The target is a protein containing an Activator of Hsp90 ATPase homologue 1/2-like C-terminal domain. The site addressed here combines helix, strand and loop residues, with a cluster of aromatic side chains and several acidic ones. The binder is a nanobody (VHH). All structures and binding outcomes below are computed, and none of the designs has been made or assayed.

Target sequence: MKTKTIRQSATFKAVPHDVYEALMDSKKHGQFTGGEADISREVGGRFTAYDGYIEGVNLELVPDNKIVQSWRGSDWPEGHYSRATFSLEKTPSGTRLTFTQTGVPEEFYADISRGWRDYYWGPMKEVLQK

Starting nanobody: QVQLQESGGGLVQAGGSLRLSCTTSGFFWPIPRLSWFRQAPGEEREFVGEIRRKGSSQRYADSVKGRFTISRDNAKNTFYLQMNSLKTEDTAVYYCARRSHVGDEGEDELYDPWGQGTQVTVSS

Co-folded model of the target and the binder:
Amino acid sequence: MKTKTIRQSATFKAVPHDVYEALMDSKKHGQFTGGEADISREVGGRFTAYDGYIEGVNLELVPDNKIVQSWRGSDWPEGHYSRATFSLEKTPSGTRLTFTQTGVPEEFYADISRGWRDYYWGPMKEVLQK
Amino acid sequence: QVQLQESGGGLVQAGGSLRLSCTTSGFFWPIPRLSWFRQAPGEEREFVGEIRRKGSSQRYADSVKGRFTISRDNAKNTFYLQMNSLKTEDTAVYYCARRSHVGDEGEDELYDPWGQGTQVTVSS
């Protein structure tokens, strides 16, 4: 199966801790996406998000700095996972998030890529800019 | 632009059936939850029911349980509200809405976007 890599970045007027918690706290994650999330805080722990559309496993967690997860949508080929990396860098005005997702099935690439912008970065900016 | 568009409303006799559609566009990931609401003249908007992707999560207001069924067709990006055994009190403008915020216990849930609504009129 042919795959593609998503590479995106976003900036937030919040400190890295607040960005990290928005992504890792089940309640906060669910609030900004509008879909229920259930996220383990442990490396090797499972997560679901977006009312179960998304699922995977935490592969690496560095508090306030880095999250690496296996990641798939429920409509992807059975058993196929991508690898999503969220890297957080403190900036003078807040946080820069650098996002890389390798192994995205080519047929889903455009939709998944746009969904990160519309369902994650955009809503996150709105809830975190306070 | 993300949009929801209802259709299928109309005039129907009491005891009859009607199926409403909510066509979605501009969404890139499957909508995880879709809710139906209705509003009769002079009244507040009333929750009718909701369908989720996860589990067997279909929920209905008591006033419509057993008569209304929500379903989805992912290939057509469309949600349906099947209304059976219609009563005159079911007369209302019907809206579909996506939940944009899940509130804490005691907080209101928020919905965005909303459809423009479709009129259902049930005659005796």
């Amino acid at each position: 199966m042919k795959t593609k890599t998503i590479r995106q970045s976003a900036t937030f007027k919040a400190v890295p801790h607040d960005v990290y918690e928005a992504l890792m706290d089940s309640k906060k994650h669910g609030q900004f996406t509008g879909g229920e999330a259930d996220i383990s805080r442990e490396v090797g722990g499972r997560f679901t998000a977006y009312d179960g559309y998304i699922e995977g496993v935490n592969l690496e967690l560095v508090p306030d700095n880095k999250i690496v997860q296996s990641w798939r949508g429920s409509d992807w080929p059975e058993g196929h996972y991508s690898r999503a990396t969220f890297s957080l860098e403190k900036t003078p005005s807040g946080t820069r998030l650098t996002f890389t997702q390798t192994g995205v099935p080519e047929e889903f690439y455009a939709d998944i890529s746009r969904g990160w912008r519309d369902y994650y970065w955009g809503p996150m900016k709105e809830v975190l800019q306070k | 632009q993300v949009q929801l568009q209802e259709s299928g409303g109309g005039l129907v006799q009491a005891g009859g059936s009607l199926r409403l559609s909510c066509t979605t566009s501009g969404f890139f990931w499957p909508i995880p939850r879709l809710s139906w609401f209705r509003q009769a003249p002079g009244e507040e908007r009333e929750f009718v029911g909701e369908i989720r992707r996860k589990g067997s999560s279909q929920r209905y207001a008591d006033s419509v349980k057993g008569r209304f069924t929500i379903s989805r067709d992912n290939a057509k990006n469309t949600f349906y509200l099947q209304m059976n055994s219609l009563k005159t009190e079911d007369t209302a403008v019907y809206y579909c809405a996506r939940r944009s915020h899940v509130g804490d216990e005691g907080e209101d849930e928020l919905y965005d976007p909303w459809g423009q609504g479709t009129q259902v009129t049930v005659s005796s």

Residues are numbered sequentially along each chain, not by an antibody scheme, and all mutations are in the binder. In the starting model, Trp29 of CDR1 lies against a largely hydrophobic target patch that includes Tyr50, Tyr53, Ile54, Trp71, Ile112, Tyr119 and Tyr120. Binder Arg33 forms salt bridges with target Glu36 and Asp51. Each variant is built on and compared with the template, meaning the best design so far.

## Variant 1: Phe28Tyr + His101Leu + Val102Arg

In CDR1, Phe28 rests against target Asp111, Arg114 and Tyr119. In CDR3, His101 hydrogen-bonds to the backbone of target Gln31, and Val102 touches target Gly34. The variant comes out ahead in the prediction and becomes the template.

Tyr28 keeps the old ring's contacts and adds a hydrogen bond to target Asp118, presumably through its hydroxyl. Leu101 lies along target Gly34, Gly35 and Glu36, with a backbone-to-backbone hydrogen bond to Gly34, while Arg102 only grazes the target. The new hydrogen bonds plausibly help, but no single mutation can be credited.

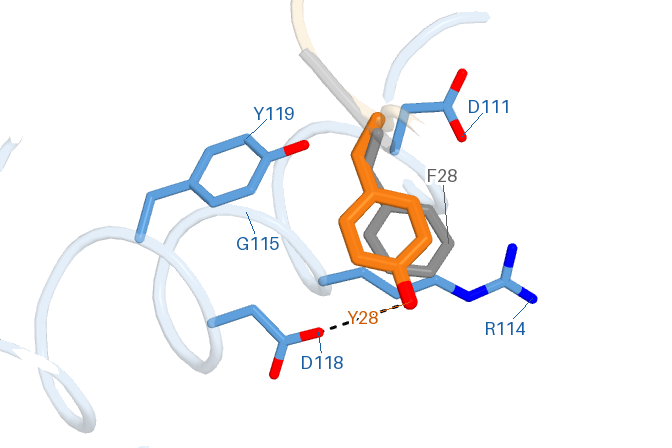
Phe28Tyr is shown with the old side chain in gray, the new one in orange, and target Asp111, Arg114, Gly115, Asp118 and Tyr119 in blue. Here and below, any dashes link polar atoms that lie close in one sampled model; the description keeps to bonds found in a majority of the models.

## Variant 2: Lys54Val + Asp104Tyr

In this template, Lys54 of CDR2 only brushes target Asp51 and Gly52, and Asp104 of CDR3 has no lasting contact. The prediction is about level, so the template stays. Neither new side chain engages the target, and binder Arg53 stops packing against target Tyr53. Both mutated positions appear peripheral.

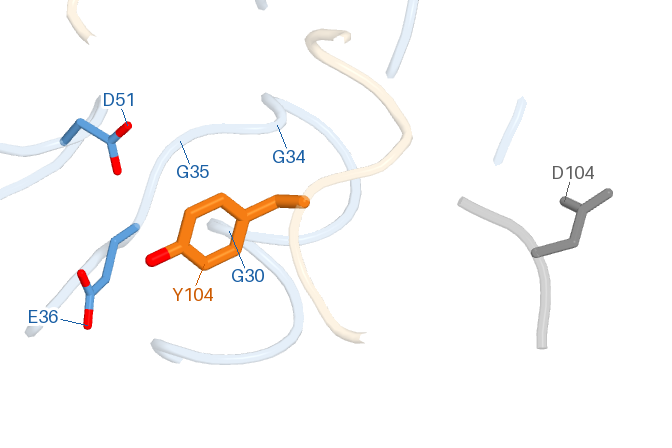
Asp104Tyr is shown with target Gly30, Gly34, Gly35, Glu36 and Asp51, with the old binder laid onto the new pose.

## Variant 3: Tyr28Leu + Pro32Ile + Gly106Asp

Binder Tyr28 hydrogen-bonds to target Asp118, Pro32 sits against target Tyr50 and Asp51, and Gly106 has no stable partner. This combination comes out far behind in the prediction and is dropped. It yields no reliable bound model to inspect. Leucine lacks both the ring and the hydroxyl of Tyr28, a possible cause that is not separated from the other mutations.

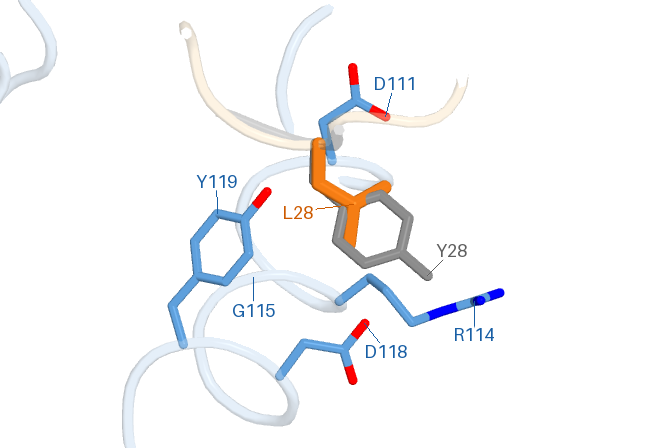
Tyr28Leu is shown with target Asp111, Arg114, Gly115, Asp118 and Tyr119.

## Variant 4: Pro32Ile + Asp104Tyr

The mutations replace Pro32, which touches target Tyr50 and Asp51, and the unengaged Asp104. In the prediction the pair comes out ahead, and both are carried forward.

Ile32 contacts target Asp51 and Tyr53, whereas Tyr104 finds no steady partner. Binder Arg33 loses its salt bridge to target Asp51, and binder Arg53 leaves target Tyr53. Nonpolar packing of isoleucine against that tyrosine is a reasonable explanation, although Pro32Ile is not tested alone here.

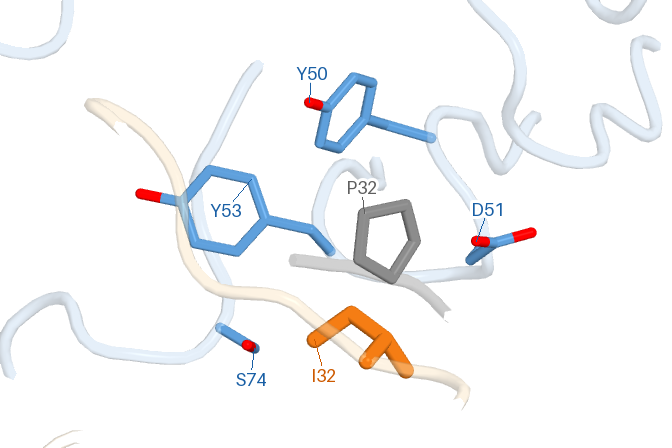
Pro32Ile is shown with target Tyr50, Asp51, Tyr53 and Ser74.

## Variant 5: Tyr28Ile + Ile31Leu + Ile32Leu + Arg53Trp

Binder Tyr28 lies on the target helix bearing Asp118, Ile31 has no persistent contact, and Ile32 meets target Asp51 and Tyr53. Binder Arg53 hydrogen-bonds to the target's Ser74 and Gly52 backbone. The variant comes out far behind in the prediction and is discarded. No dependable placement emerges. As in variant 3, an aliphatic residue replaces Tyr28, which suggests that the tyrosine matters, though any of the mutations could contribute.

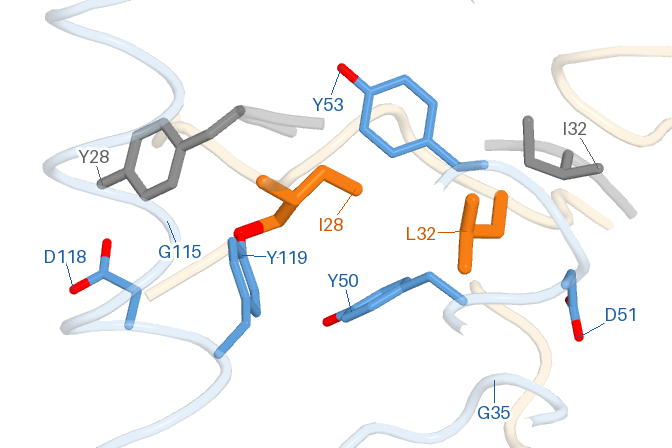
Tyr28Ile + Ile32Leu is shown with target residues including Tyr50, Asp51, Tyr53, Asp118 and Tyr119.

## Variant 6: Arg53Ile

Only Arg53 changes, the CDR2 residue that hydrogen-bonds to target Gly52 and Ser74. Isoleucine comes out ahead in the prediction and enters the template.

Ile53 itself makes no sustained contact. Binder Lys54 now rests on target Gly52, and binder Leu101 loses contact with target Gly35. These shifts do not readily explain the gain. Perhaps the arginine's hydrogen bonds fail to repay the cost of immobilizing and partly desolvating a long, charged side chain.

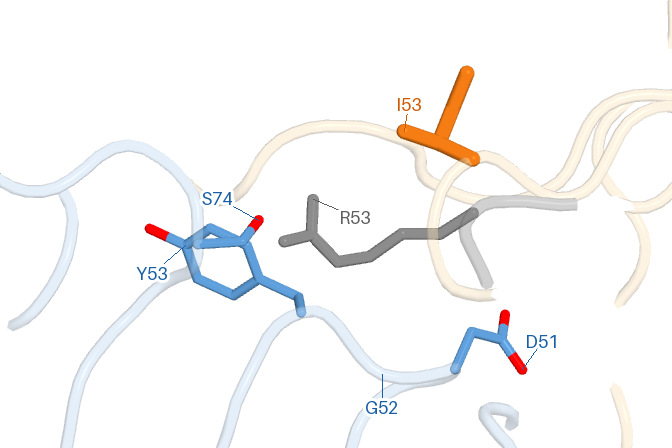
Arg53Ile is shown with target Asp51, Gly52, Tyr53 and Ser74.

## Variant 7: Pro30Glu

Pro30 of CDR1 lies against target Tyr53. With glutamate there, the design comes out far behind in the prediction, and proline is retained. The binding geometry becomes uncertain. Proline packs well on aromatic rings and restricts the backbone, so it may hold the neighboring binder Trp29 in place. Glutamate would loosen the loop and bring negative charge to an already acidic site.

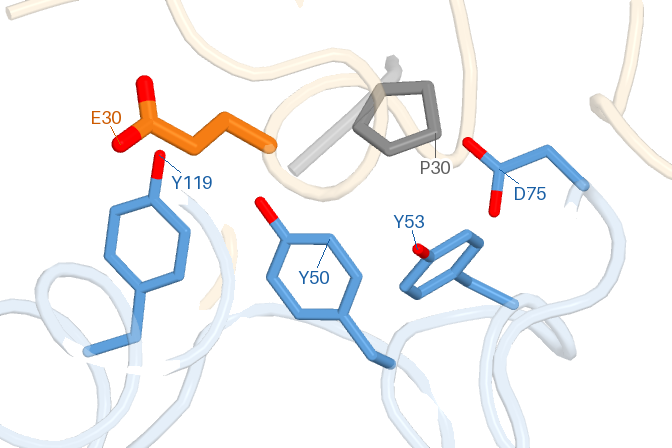
Pro30Glu, laid onto the earlier design's pose, is shown with target Tyr50, Tyr53, Asp75 and Tyr119.

## Variant 8: Gly55Lys

Gly55 of CDR2 has no regular contact with the target. Variant and template come out roughly even in the prediction, and the mutation is not kept. Lys55 is likewise unengaged, probably too distant for its charge to help. A salt bridge between binder Arg99 and target Glu36 disappears without evident cost.

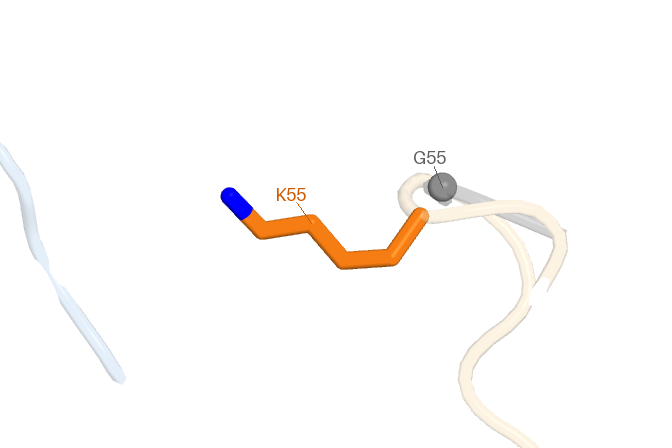
Gly55Lys is shown with no target residue close enough to be drawn.

## Variant 9: Pro30Glu + Gly55Lys

Binder Pro30, which contacts target Tyr53, is mutated together with the noncontacting Gly55. The pair comes out far behind in the prediction, leaving the template unchanged. The complex cannot be modelled with confidence. Given the single mutations in variants 7 and 8, Pro30Glu is the likely cause.

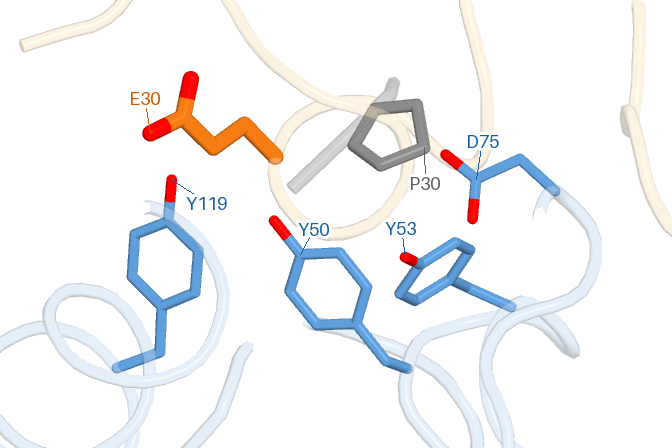
Target Tyr50, Tyr53, Asp75 and Tyr119 are drawn with Pro30Glu, superposed on the earlier design's pose.

## Variant 10: Tyr28Asn + Pro30Trp + Ser100Arg + Tyr104Thr

In CDR1, Tyr28 engages the target helix and Pro30 touches target Tyr53. In CDR3, Ser100 and Tyr104 skim target Gly34 and Gln31, respectively. The prediction puts this variant far behind, and it is set aside. No trustworthy bound arrangement is found. Losing the tyrosine ring and the proline's constraint could each disrupt CDR1, but the effects cannot be apportioned.

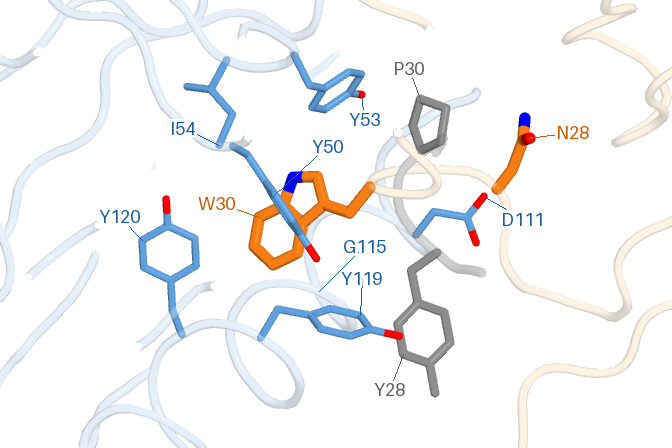
Tyr28Asn + Pro30Trp is shown with target residues including Tyr50, Tyr53, Asp111, Tyr119 and Tyr120.

## Variant 11: Lys54Val + Gln58Thr + Leu110Gly + Tyr111Phe

Binder Lys54 touches target Gly52, while Gln58 in CDR2 and Leu110 and Tyr111 in CDR3 lack stable target contacts. Together the mutations come out ahead in the prediction, and all pass into the template.

Val54 keeps the contact with target Gly52, and the other new residues remain unengaged. The contacts therefore leave the gain unexplained, though an indirect effect on loop shape is possible.

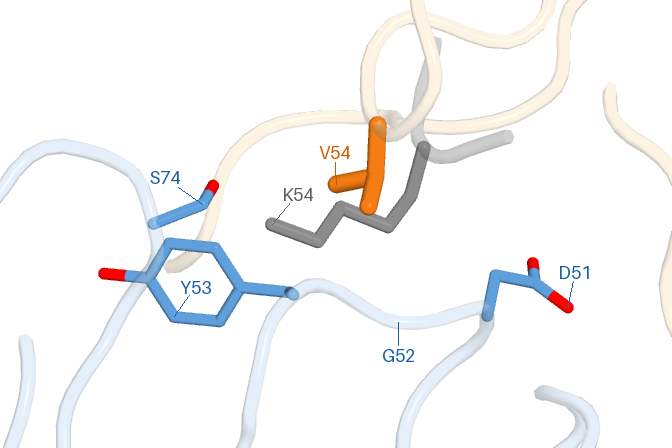
Lys54Val is shown with target Asp51, Gly52, Tyr53 and Ser74.

## Variant 12: Pro30Glu

In the updated template, Pro30 still sits on target Tyr53. Its replacement comes out far behind in the prediction and is not adopted. Again the nanobody has no well-defined placement, suggesting that the CDR2 and CDR3 changes do not relieve its sensitivity at this position.

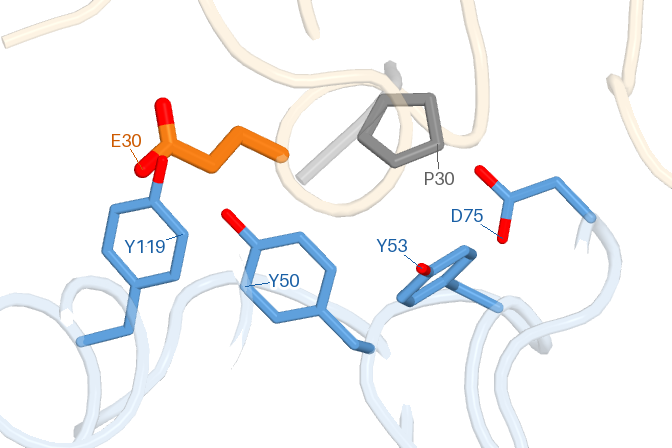
Pro30Glu is overlaid on the earlier design's pose beside target Tyr50, Tyr53, Asp75 and Tyr119.

## Variant 13: Pro30Glu + Gly55Lys + Glu105Ser

Of these binder residues, only Pro30 has a steady partner, target Tyr53. In the prediction the variant comes out far behind, so the template stands. The bound model is too uncertain to interpret. Added positive charge and removed negative charge elsewhere do not rescue Pro30Glu, which points to a local defect rather than net charge.

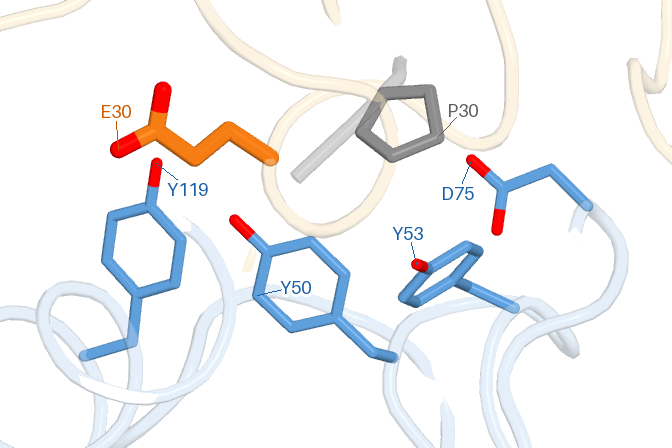
Pro30Glu appears with target Tyr50, Tyr53, Asp75 and Tyr119, with the variant placed on the earlier design's pose.

## Variant 14: Trp29Ile + Pro30Ala + Arg33Tyr + Val54Asn

Binder Trp29 occupies the aromatic patch and hydrogen-bonds to the backbone of target Asp111. Pro30 touches target Tyr53, Arg33 pairs with target Glu36, and Val54 meets target Gly52. This set comes out far behind in the prediction and is dropped. No credible complex results. Isoleucine can match neither the indole's area nor its hydrogen-bond donor, and tyrosine cannot supply arginine's charge, so several losses may combine.

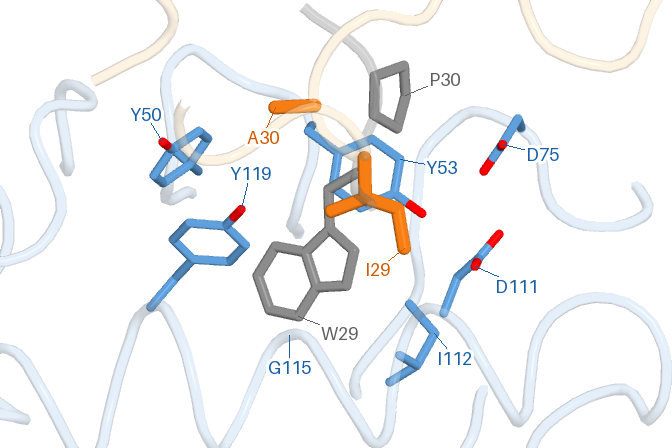
Trp29Ile + Pro30Ala is shown with target residues including Tyr50, Tyr53, Asp111, Ile112 and Tyr119.

## Variant 15: Arg98Tyr

Arg98, at the base of CDR3, makes only glancing contact with target Tyr50. Tyrosine here comes out far behind in the prediction, and arginine stays.

Tyr98 lightly touches target Gly34 and Tyr50. Binder Arg33 regains its salt bridge with target Asp51, while binder Arg99 loses its bridge with target Glu36. That loss is tolerated in variant 8, so the contacts do not account for the drop. Arg98 may instead support the shape of CDR3 or complement the acidic site from a distance.

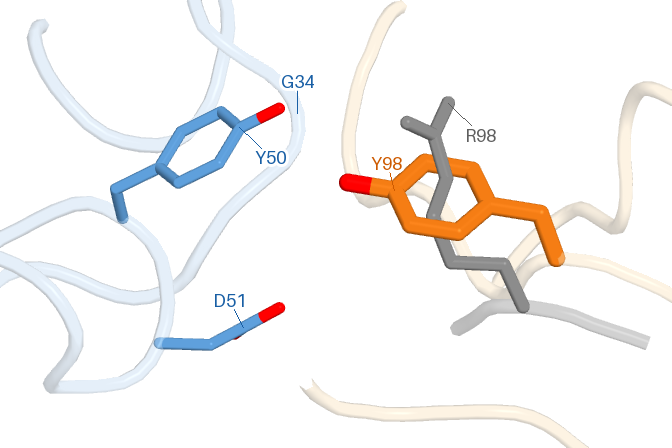
Arg98Tyr is shown with target Gly34, Tyr50 and Asp51.

## Final design

The best design is variant 11, which comes out far ahead of the start in the prediction, with a moderately confident modelled interface. It carries Phe28Tyr + Pro32Ile + Arg53Ile + Lys54Val + Gln58Thr + His101Leu + Val102Arg + Asp104Tyr + Leu110Gly + Tyr111Phe.

Final sequence: QVQLQESGGGLVQAGGSLRLSCTTSGFYWPIIRLSWFRQAPGEEREFVGEIRIVGSSTRYADSVKGRFTISRDNAKNTFYLQMNSLKTEDTAVYYCARRSLRGYEGEDEGFDPWGQGTQVTVSS

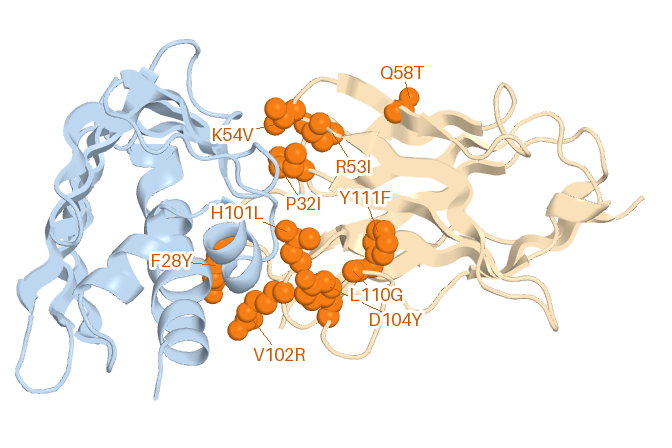
The whole final complex is shown with the target in pale blue, the binder in pale orange, and side chains that differ from the start as orange spheres.

## What the target wants from a binder

The predictions favor an interface carried by CDR1. Tyrosine at binder position 28 offers a ring to the target helix and a hydrogen bond to its Asp118. Tryptophan at 29 covers the aromatic patch, while proline at 30 and isoleucine at 32 give nonpolar contact with target Tyr53. Arginine at 33 complements target Glu36. Except for Pro30, these preferences rest on contacts and combined mutations.

CDR3 adds support in the final model. Its Leu101 lies along the target's Gly34 loop, Arg99 pairs with target Glu36, and Arg102 pairs with target Glu126. Single mutations also favor arginine over tyrosine at binder position 98 and isoleucine over arginine at 53, although neither favored residue makes much contact.

The predictions argue most directly against Pro30Glu and Arg98Tyr. They also disfavor every tested combination that removes the aromatic ring at binder position 28 or 29, so the Tyr28–Trp29–Pro30 segment is the part to preserve.